Side-chain swaps in a nanobody against a Micrococcales STAS domain-containing protein

The target, a STAS domain-containing protein: MATIVSAPDLTLTHPVTSIGLPSGGRLDAAAVLSLRGPVATAVADGPVLVLLDVSGVDGVSPSGIAGLLDLLRVVRSRGGDLRIFGASTAVQHAFTALGLDAVARVYGGHDEARGLLASRAS

The starting binder, a nanobody (VHH): ELQLVESGGGLVQAGGSLTVSCAASGFISSNYLMGWSRQAPGKERELVAYIHNNGFTLYEDTVKGRFTISRDNAKNTLYLQMNSLKPEDTAMYYCARYRLRALEYDYWGQGTQVTVSG

Predicted complex (target, then binder):
């Protein structure tokens, strides 16, 4: 949550929150369960951009994929978006092989996921 | 319209093996995942395994190494080979198509019962 550029009202319209997964595990049912509270809190007051840091996980399970897609749907239904960053090569391969790139882009890092690298055009 | 019909369930002793099948009538495109889920009495439905059209598979930890998902494109049929069955594998087993673009599964069958006696 670095410095907000002097653009008016950015924090009131599209707040951004970052959430990370516990390190050393898998994107599985338990991991998704740990995200439900933070995501519910983040979307409670309106549209939000949720940045999900998956750099701590080294694999995925079907329940993890299903749960992640559920969270994405919840955030999008509230007018926001959920963006994923930090996937290892193995995790990125699984996301691509399962066709998740049709519904969610996986970004290289936090700033790219937030859109800071593309914010020049505003 | 896609219809999914599961079959092959039954009663098996613990340690045994069973294969369930899911016959699809209709089109299955590369924009979908196919998978197996299961639901034991009084419990929530849980995902078991996914397979993508390109052959990529994923398994829940509770079944990894014991269950194998596969498909036969010529027969439009999905299989779940279950080995080393345990009483806790007792459940109704459903196949489903999961539409990633819509973020929902949009078809599932009536299920086939697998009962593992100890």
């Amino acid at each position: 949550m670095a410095t907000i550029v002097s653009a008016p009202d950015l924090t009131l319209t599209h707040p951004v929150t970052s959430i990370g997964l516990p390190s050393g595990g898998r994107l599985d049912a338990a991991a998704v369960l740990s995200l439900r509270g933070p995501v519910a809190t983040a979307v409670a007051d309106g549209p939000v951009l949720v940045l999900l840091d998956v750099s701590g996980v080294d694999g995925v399970s079907p329940s993890g994929i299903a749960g992640l897609l559920d969270l994405l749907r919840v955030v999008r239904s509230r007018g926001g978006d959920l963006r994923i960053f930090g996937a290892s090569t193995a995790v990125q391969h699984a996301f691509t092989a399962l066709g998740l790139d049709a519904v969610a882009r996986v970004y290289g890092g936090h700033d790219e996921a937030r859109g800071l690298l593309a914010s020049r055009a505003s | 319209e896609l219809q999914l019909v599961e079959s092959g369930g039954g009663l098996v002793q613990a340690g045994g093996s069973l294969t369930v099948s899911c016959a699809a009538s209709g089109f299955i495109s590369s924009n979908y995942l196919m998978g197996w889920s299961r639901q034991a009495p009084g419990k929530e439905r849980e995902l078991v395994a996914y397979i993508h059209n390109n052959g990529f598979t994923l398994y829940e930890d509770t079944v990894k190494g014991r269950f194998t998902i596969s498909r036969d494109n010529a027969k439009n049929t999905l299989y779940l080979q279950m080995n080393s069955l345990k009483p806790e594998d007792t459940a109704m087993y459903y196949c489903a198509r999961y539409r990633l673009r819509a973020l929902e599964y949009d078809y599932w069958g009536q299920g086939t019962q697998v009962t593992v006696s100890g």

The site is mostly helical and largely nonpolar. The binder's CDR2 covers a patch around target Pro62, Ala97 and Leu98, with CDR1 also touching Leu98, while CDR3 reaches the helix bearing target Leu69, Leu72 and Arg73. From the framework, Glu60 hydrogen-bonds to target Ser63 and Asp61 forms a salt bridge with target Arg26. Numbering runs sequentially along each chain and follows no antibody scheme.

All complexes and binding outcomes here are computed, not measured. Each design is made from, and compared with, the best so far, called the working design.

1. In our computational screen, L58N is predicted to weaken binding greatly. Leu58 in CDR2 rests against target Val60, Pro62 and Leu98, and with asparagine there the model finds no reliable complex. A polar amide is probably a poor partner for these three nonpolar side chains.

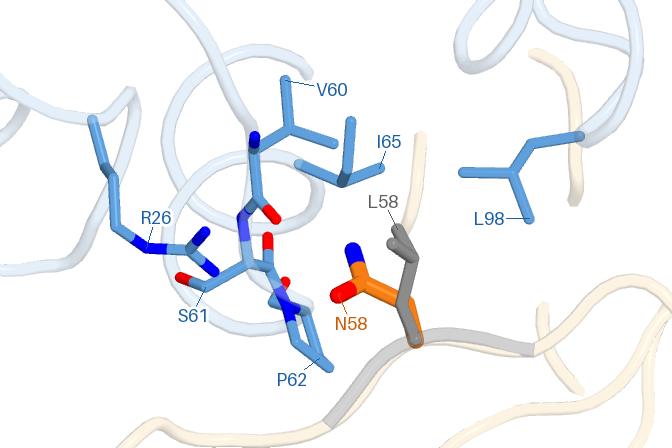
L58N laid onto the earlier pose, with the old side chain gray, the new one orange and target residues, including Val60, Pro62 and Leu98, blue. The close-ups each come from a single predicted structure, whose polar contacts are dashed; the text goes by what most predictions agree on, which may be fewer bonds.

2. L33Y, within CDR1 of the binder, is predicted to strongly disfavor binding. Leu33 touches target Leu98, whereas the tyrosine design cannot be placed with confidence. The longer, rigid side chain may not fit the space that leucine occupies.

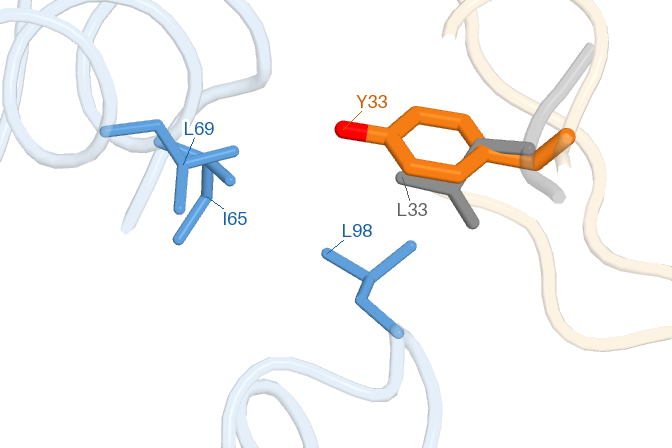
L33Y with target Ile65, Leu69 and Leu98.

3. Our model estimates that Y50R sharply diminishes binding. Tyr50 in CDR2 lies against target Pro62 and Ile65, and arginine leaves the binding mode uncertain. The likely cost is burying a charge against a nonpolar surface.

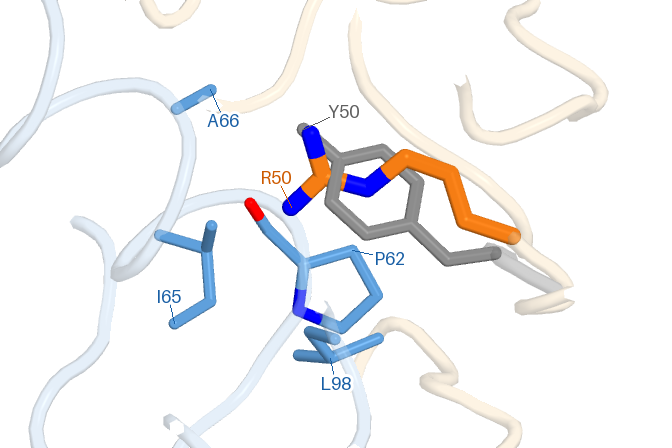
Y50R laid onto the earlier pose, with target Pro62, Ile65 and Leu98.

4. Computed against the working design, H52D is negative for binding. His52 in CDR2 contacts target Ala97 and Leu98, and no dependable arrangement emerges with aspartate. Neither target side chain can compensate a carboxylate for the water it would shed, which may explain the loss.

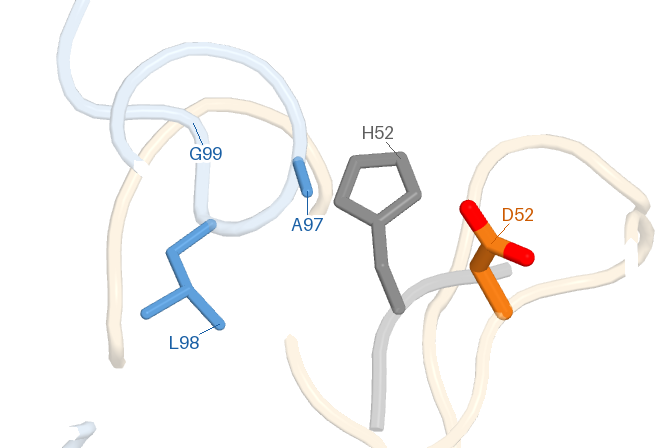
H52D beside target Ala97, Leu98 and Gly99.

5. What is modeled in this case is F56L, and it appears to impair binding. Phe56 in CDR2 spreads across target His93, Ala94, Ala97 and Leu98, while the leucine design has no well-defined position. Since both residues are hydrophobic, the breadth of the ring seems to matter.

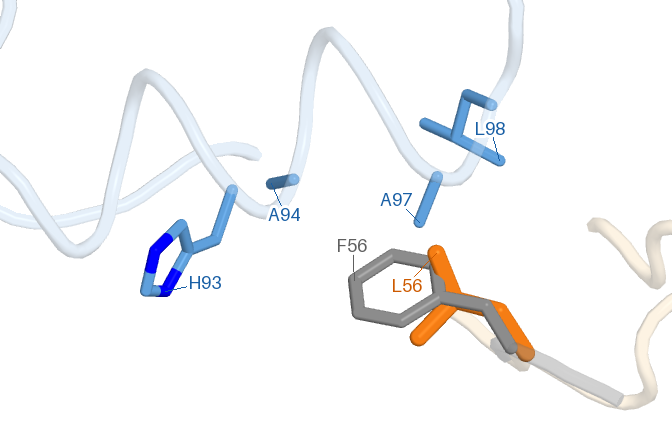
F56L with target His93, Ala94, Ala97 and Leu98.

6. Consider L58Q, which is expected to worsen binding severely. The packing against target Val60, Pro62 and Leu98 again gives way to an uncertain complex. Glutamine reaches farther than asparagine yet also fares badly, suggesting that extra length cannot replace leucine's nonpolar surface.

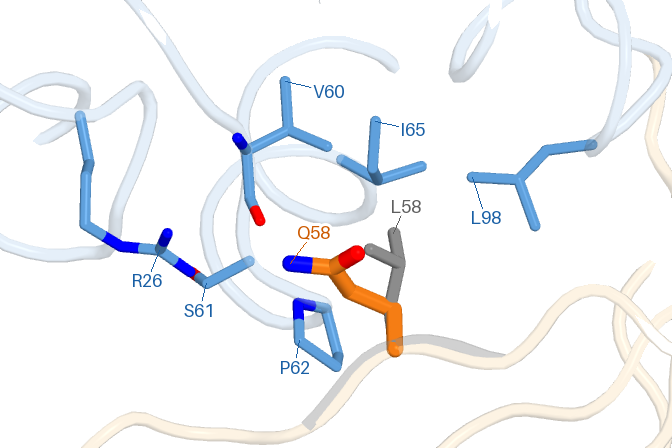
L58Q laid onto the earlier pose, with target Val60, Pro62 and Leu98.

7. In our screen, N54W is predicted to weaken binding greatly. Asn54 in CDR2 hydrogen-bonds to the backbone of target Ala97, and the tryptophan design yields no trustworthy placement. A bulky indole probably cannot reproduce the geometry of that bond.

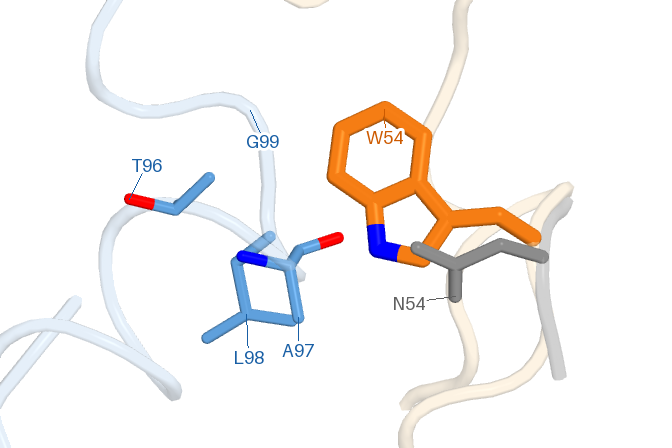
N54W laid onto the earlier pose, with target Thr96, Ala97 and Leu98.

8. L100N, within CDR3 of the binder, is predicted to disfavor binding. Binder Leu100 sits against target Gly99, but the asparagine design's contacts cannot be established. Glycine leaves the neighboring surface accessible, and leucine may cover it better than a polar group does.

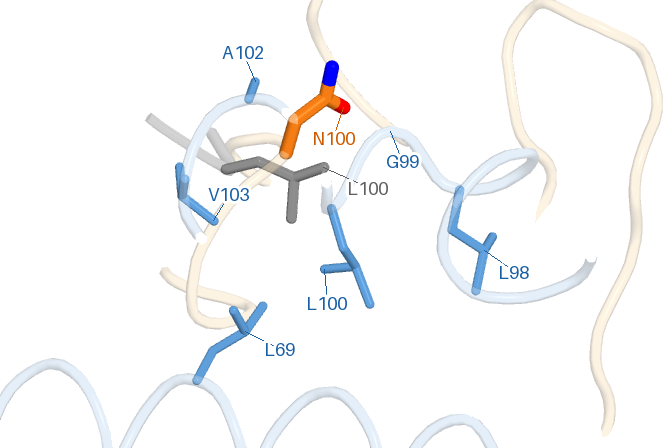
L100N laid onto the earlier pose, with target Leu69, Gly99 and Val103.

9. Our model estimates that L103Y boosts binding. Leu103 in CDR3 contacts target Leu69, Leu72, Arg73 and Val103. Tyrosine keeps Leu72 and Arg73 and adds a hydrogen bond to target Arg76. A ring with a polar tip plausibly suits this helix, where leucines adjoin arginines. The swap enters the working design.

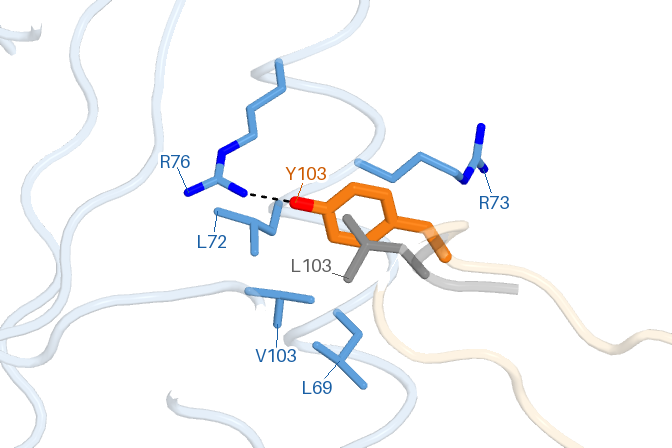
L103Y with target Leu69, Leu72, Arg73 and Arg76.

10. Computed against this new working design, R99N is positive for binding. Neither arginine nor asparagine at this CDR3 position touches the target consistently, so contacts do not explain the gain. An effect on loop shape or overall charge is possible. The working design now carries R99N+L103Y.

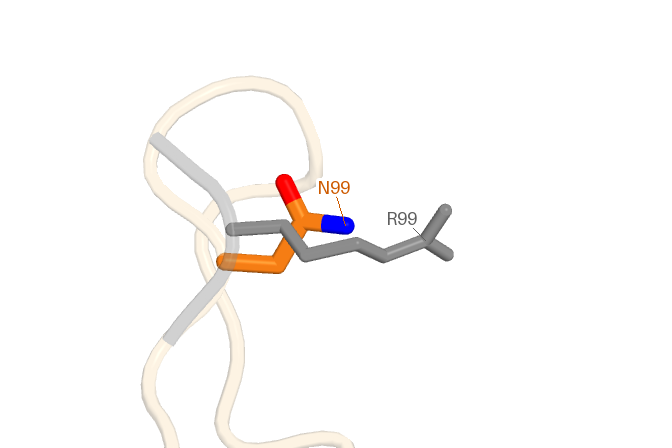
R99N, with no target residue near enough to be drawn.

11. Modeled here is R101S, and it appears to impair binding severely. Arg101 in CDR3 only grazes target Ala102 and Val103, yet with serine the model settles on no convincing complex. Such light contacts do not account for so large a loss.

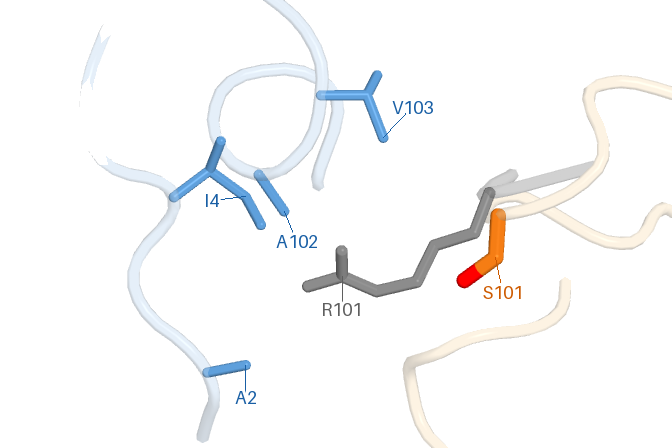
R101S laid onto the earlier pose, with target Ala2, Ile4, Ala102 and Val103.

12. Consider Y103V, which is expected to leave binding about the same. In the working design, binder Tyr103 contacts target Leu69, Leu72 and Arg73 and hydrogen-bonds to Arg76. Valine retains only Leu69 and Arg73. The hydrogen bond therefore seems dispensable, which cautions against crediting it with the earlier gain. Tyrosine stays.

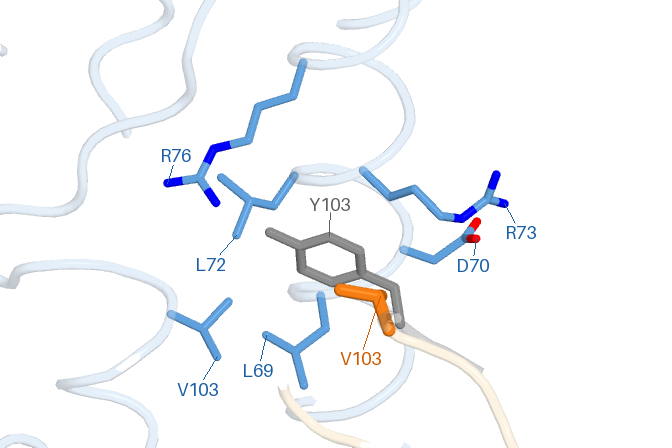
Y103V with target Leu69, Leu72, Arg73 and Arg76.

13. In our screen, Y98F is predicted to leave binding essentially unchanged. Either ring at this CDR3 position leans on target Leu69, so the hydroxyl apparently adds little. The working design keeps Tyr98.

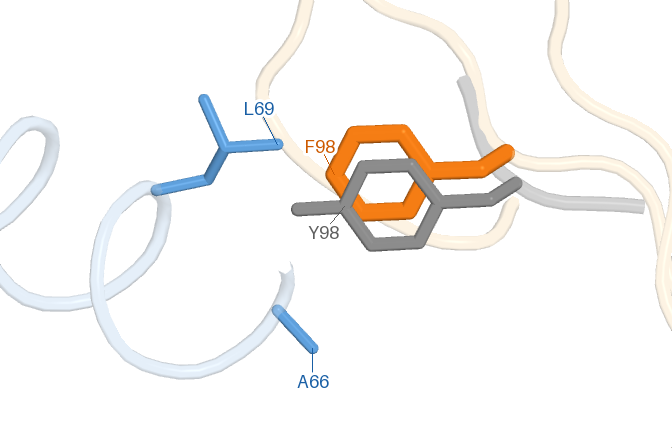
Y98F beside target Ala66 and Leu69.

14. L100G, within CDR3 of the binder, is predicted to strongly disfavor binding. Binder Leu100 now brushes target Leu69, Leu98, Gly99, Leu100 and Val103, and the glycine design cannot be positioned reliably. As with asparagine, lost nonpolar coverage may be responsible, and glycine could also loosen the loop.

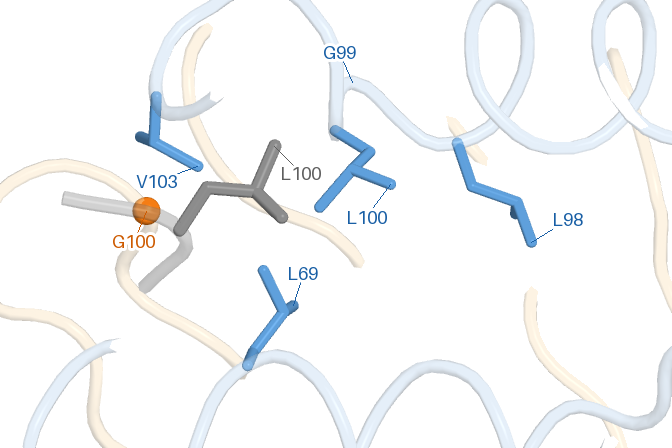
L100G with target Leu69, Leu98, Gly99, Leu100 and Val103.

15. Our model estimates that N54I sharply diminishes binding. The isoleucine side chain cannot make asparagine's hydrogen bond to the backbone of target Ala97, and no clear binding mode results. Together with the tryptophan design, this suggests a need for a compact polar residue.

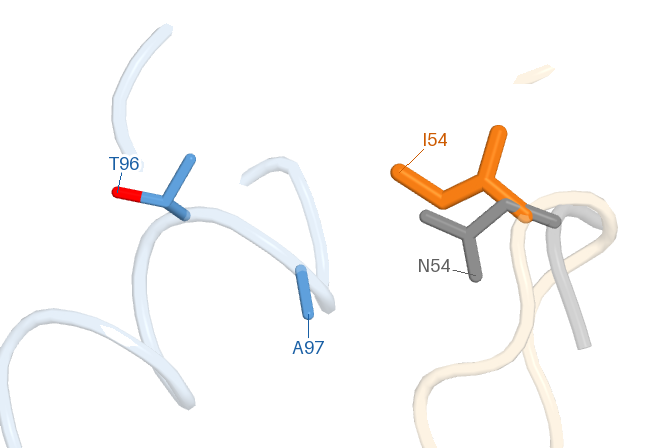
N54I laid onto the earlier pose, with target Thr96 and Ala97.

16. Computed against the working design, Y50I is positive for binding. Binder Tyr50 contacts target Pro62 and Ile65, whereas isoleucine contacts Pro62 and Leu98. Nearby, binder Leu58 loses a contact with target Ser61. A compact aliphatic side chain may fit this nonpolar patch better than either tyrosine or arginine, and the swap is kept.

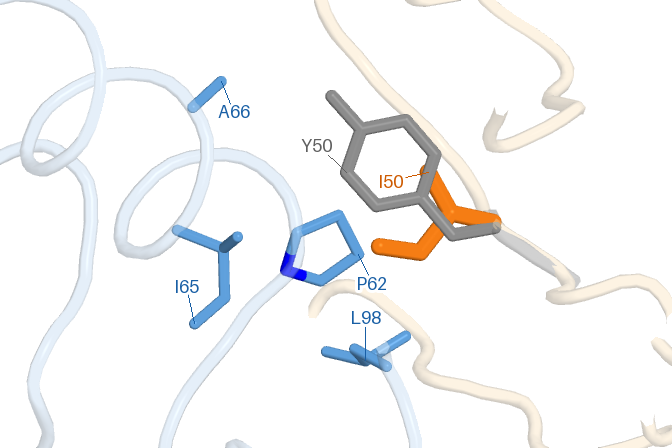
Y50I with target Pro62, Ile65, Ala66 and Leu98.

The best design overall is Y50I+R99N+L103Y, which is predicted to bind far better than the starting nanobody and has a confidently modeled interface.

Its sequence: ELQLVESGGGLVQAGGSLTVSCAASGFISSNYLMGWSRQAPGKERELVAIIHNNGFTLYEDTVKGRFTISRDNAKNTLYLQMNSLKPEDTAMYYCARYNLRAYEYDYWGQGTQVTVSG

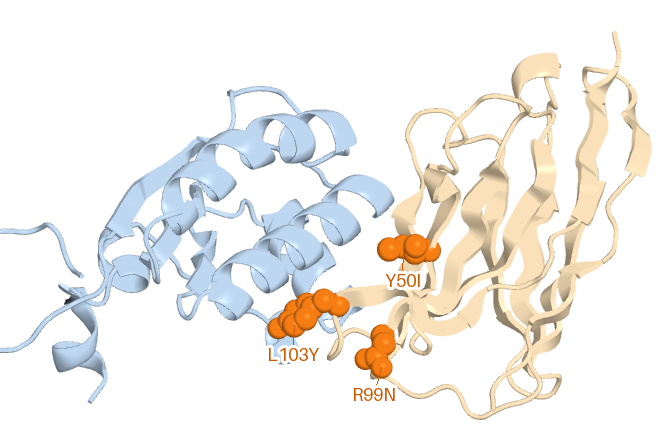
The whole final complex, with the target pale blue, the binder pale orange and the side chains of Y50I+R99N+L103Y as orange spheres.

The predictions favor a binder that covers the patch around target Pro62 and Leu98 with well-fitted, uncharged side chains: aliphatic Leu33, Ile50 and Leu58, and the rings of His52 and Phe56. Beside them, binder Asn54 supplies a hydrogen bond to the target backbone. The polar framework contacts of Glu60 and Asp61 persist, although no swap tests their worth.

In CDR3, the predictions favor leucine at position 100, either tyrosine or phenylalanine at 98, and tyrosine at 103, where valine does about as well. They also prefer asparagine to arginine at 99 and arginine to serine at 101, for reasons the contacts leave open. The changes they argue against are positive charge at binder position 50, negative charge at 52, amides at 58 or 100, glycine at 100, a bulky ring at 33, loss of the ring at 56, and hydrophobic replacements for Asn54.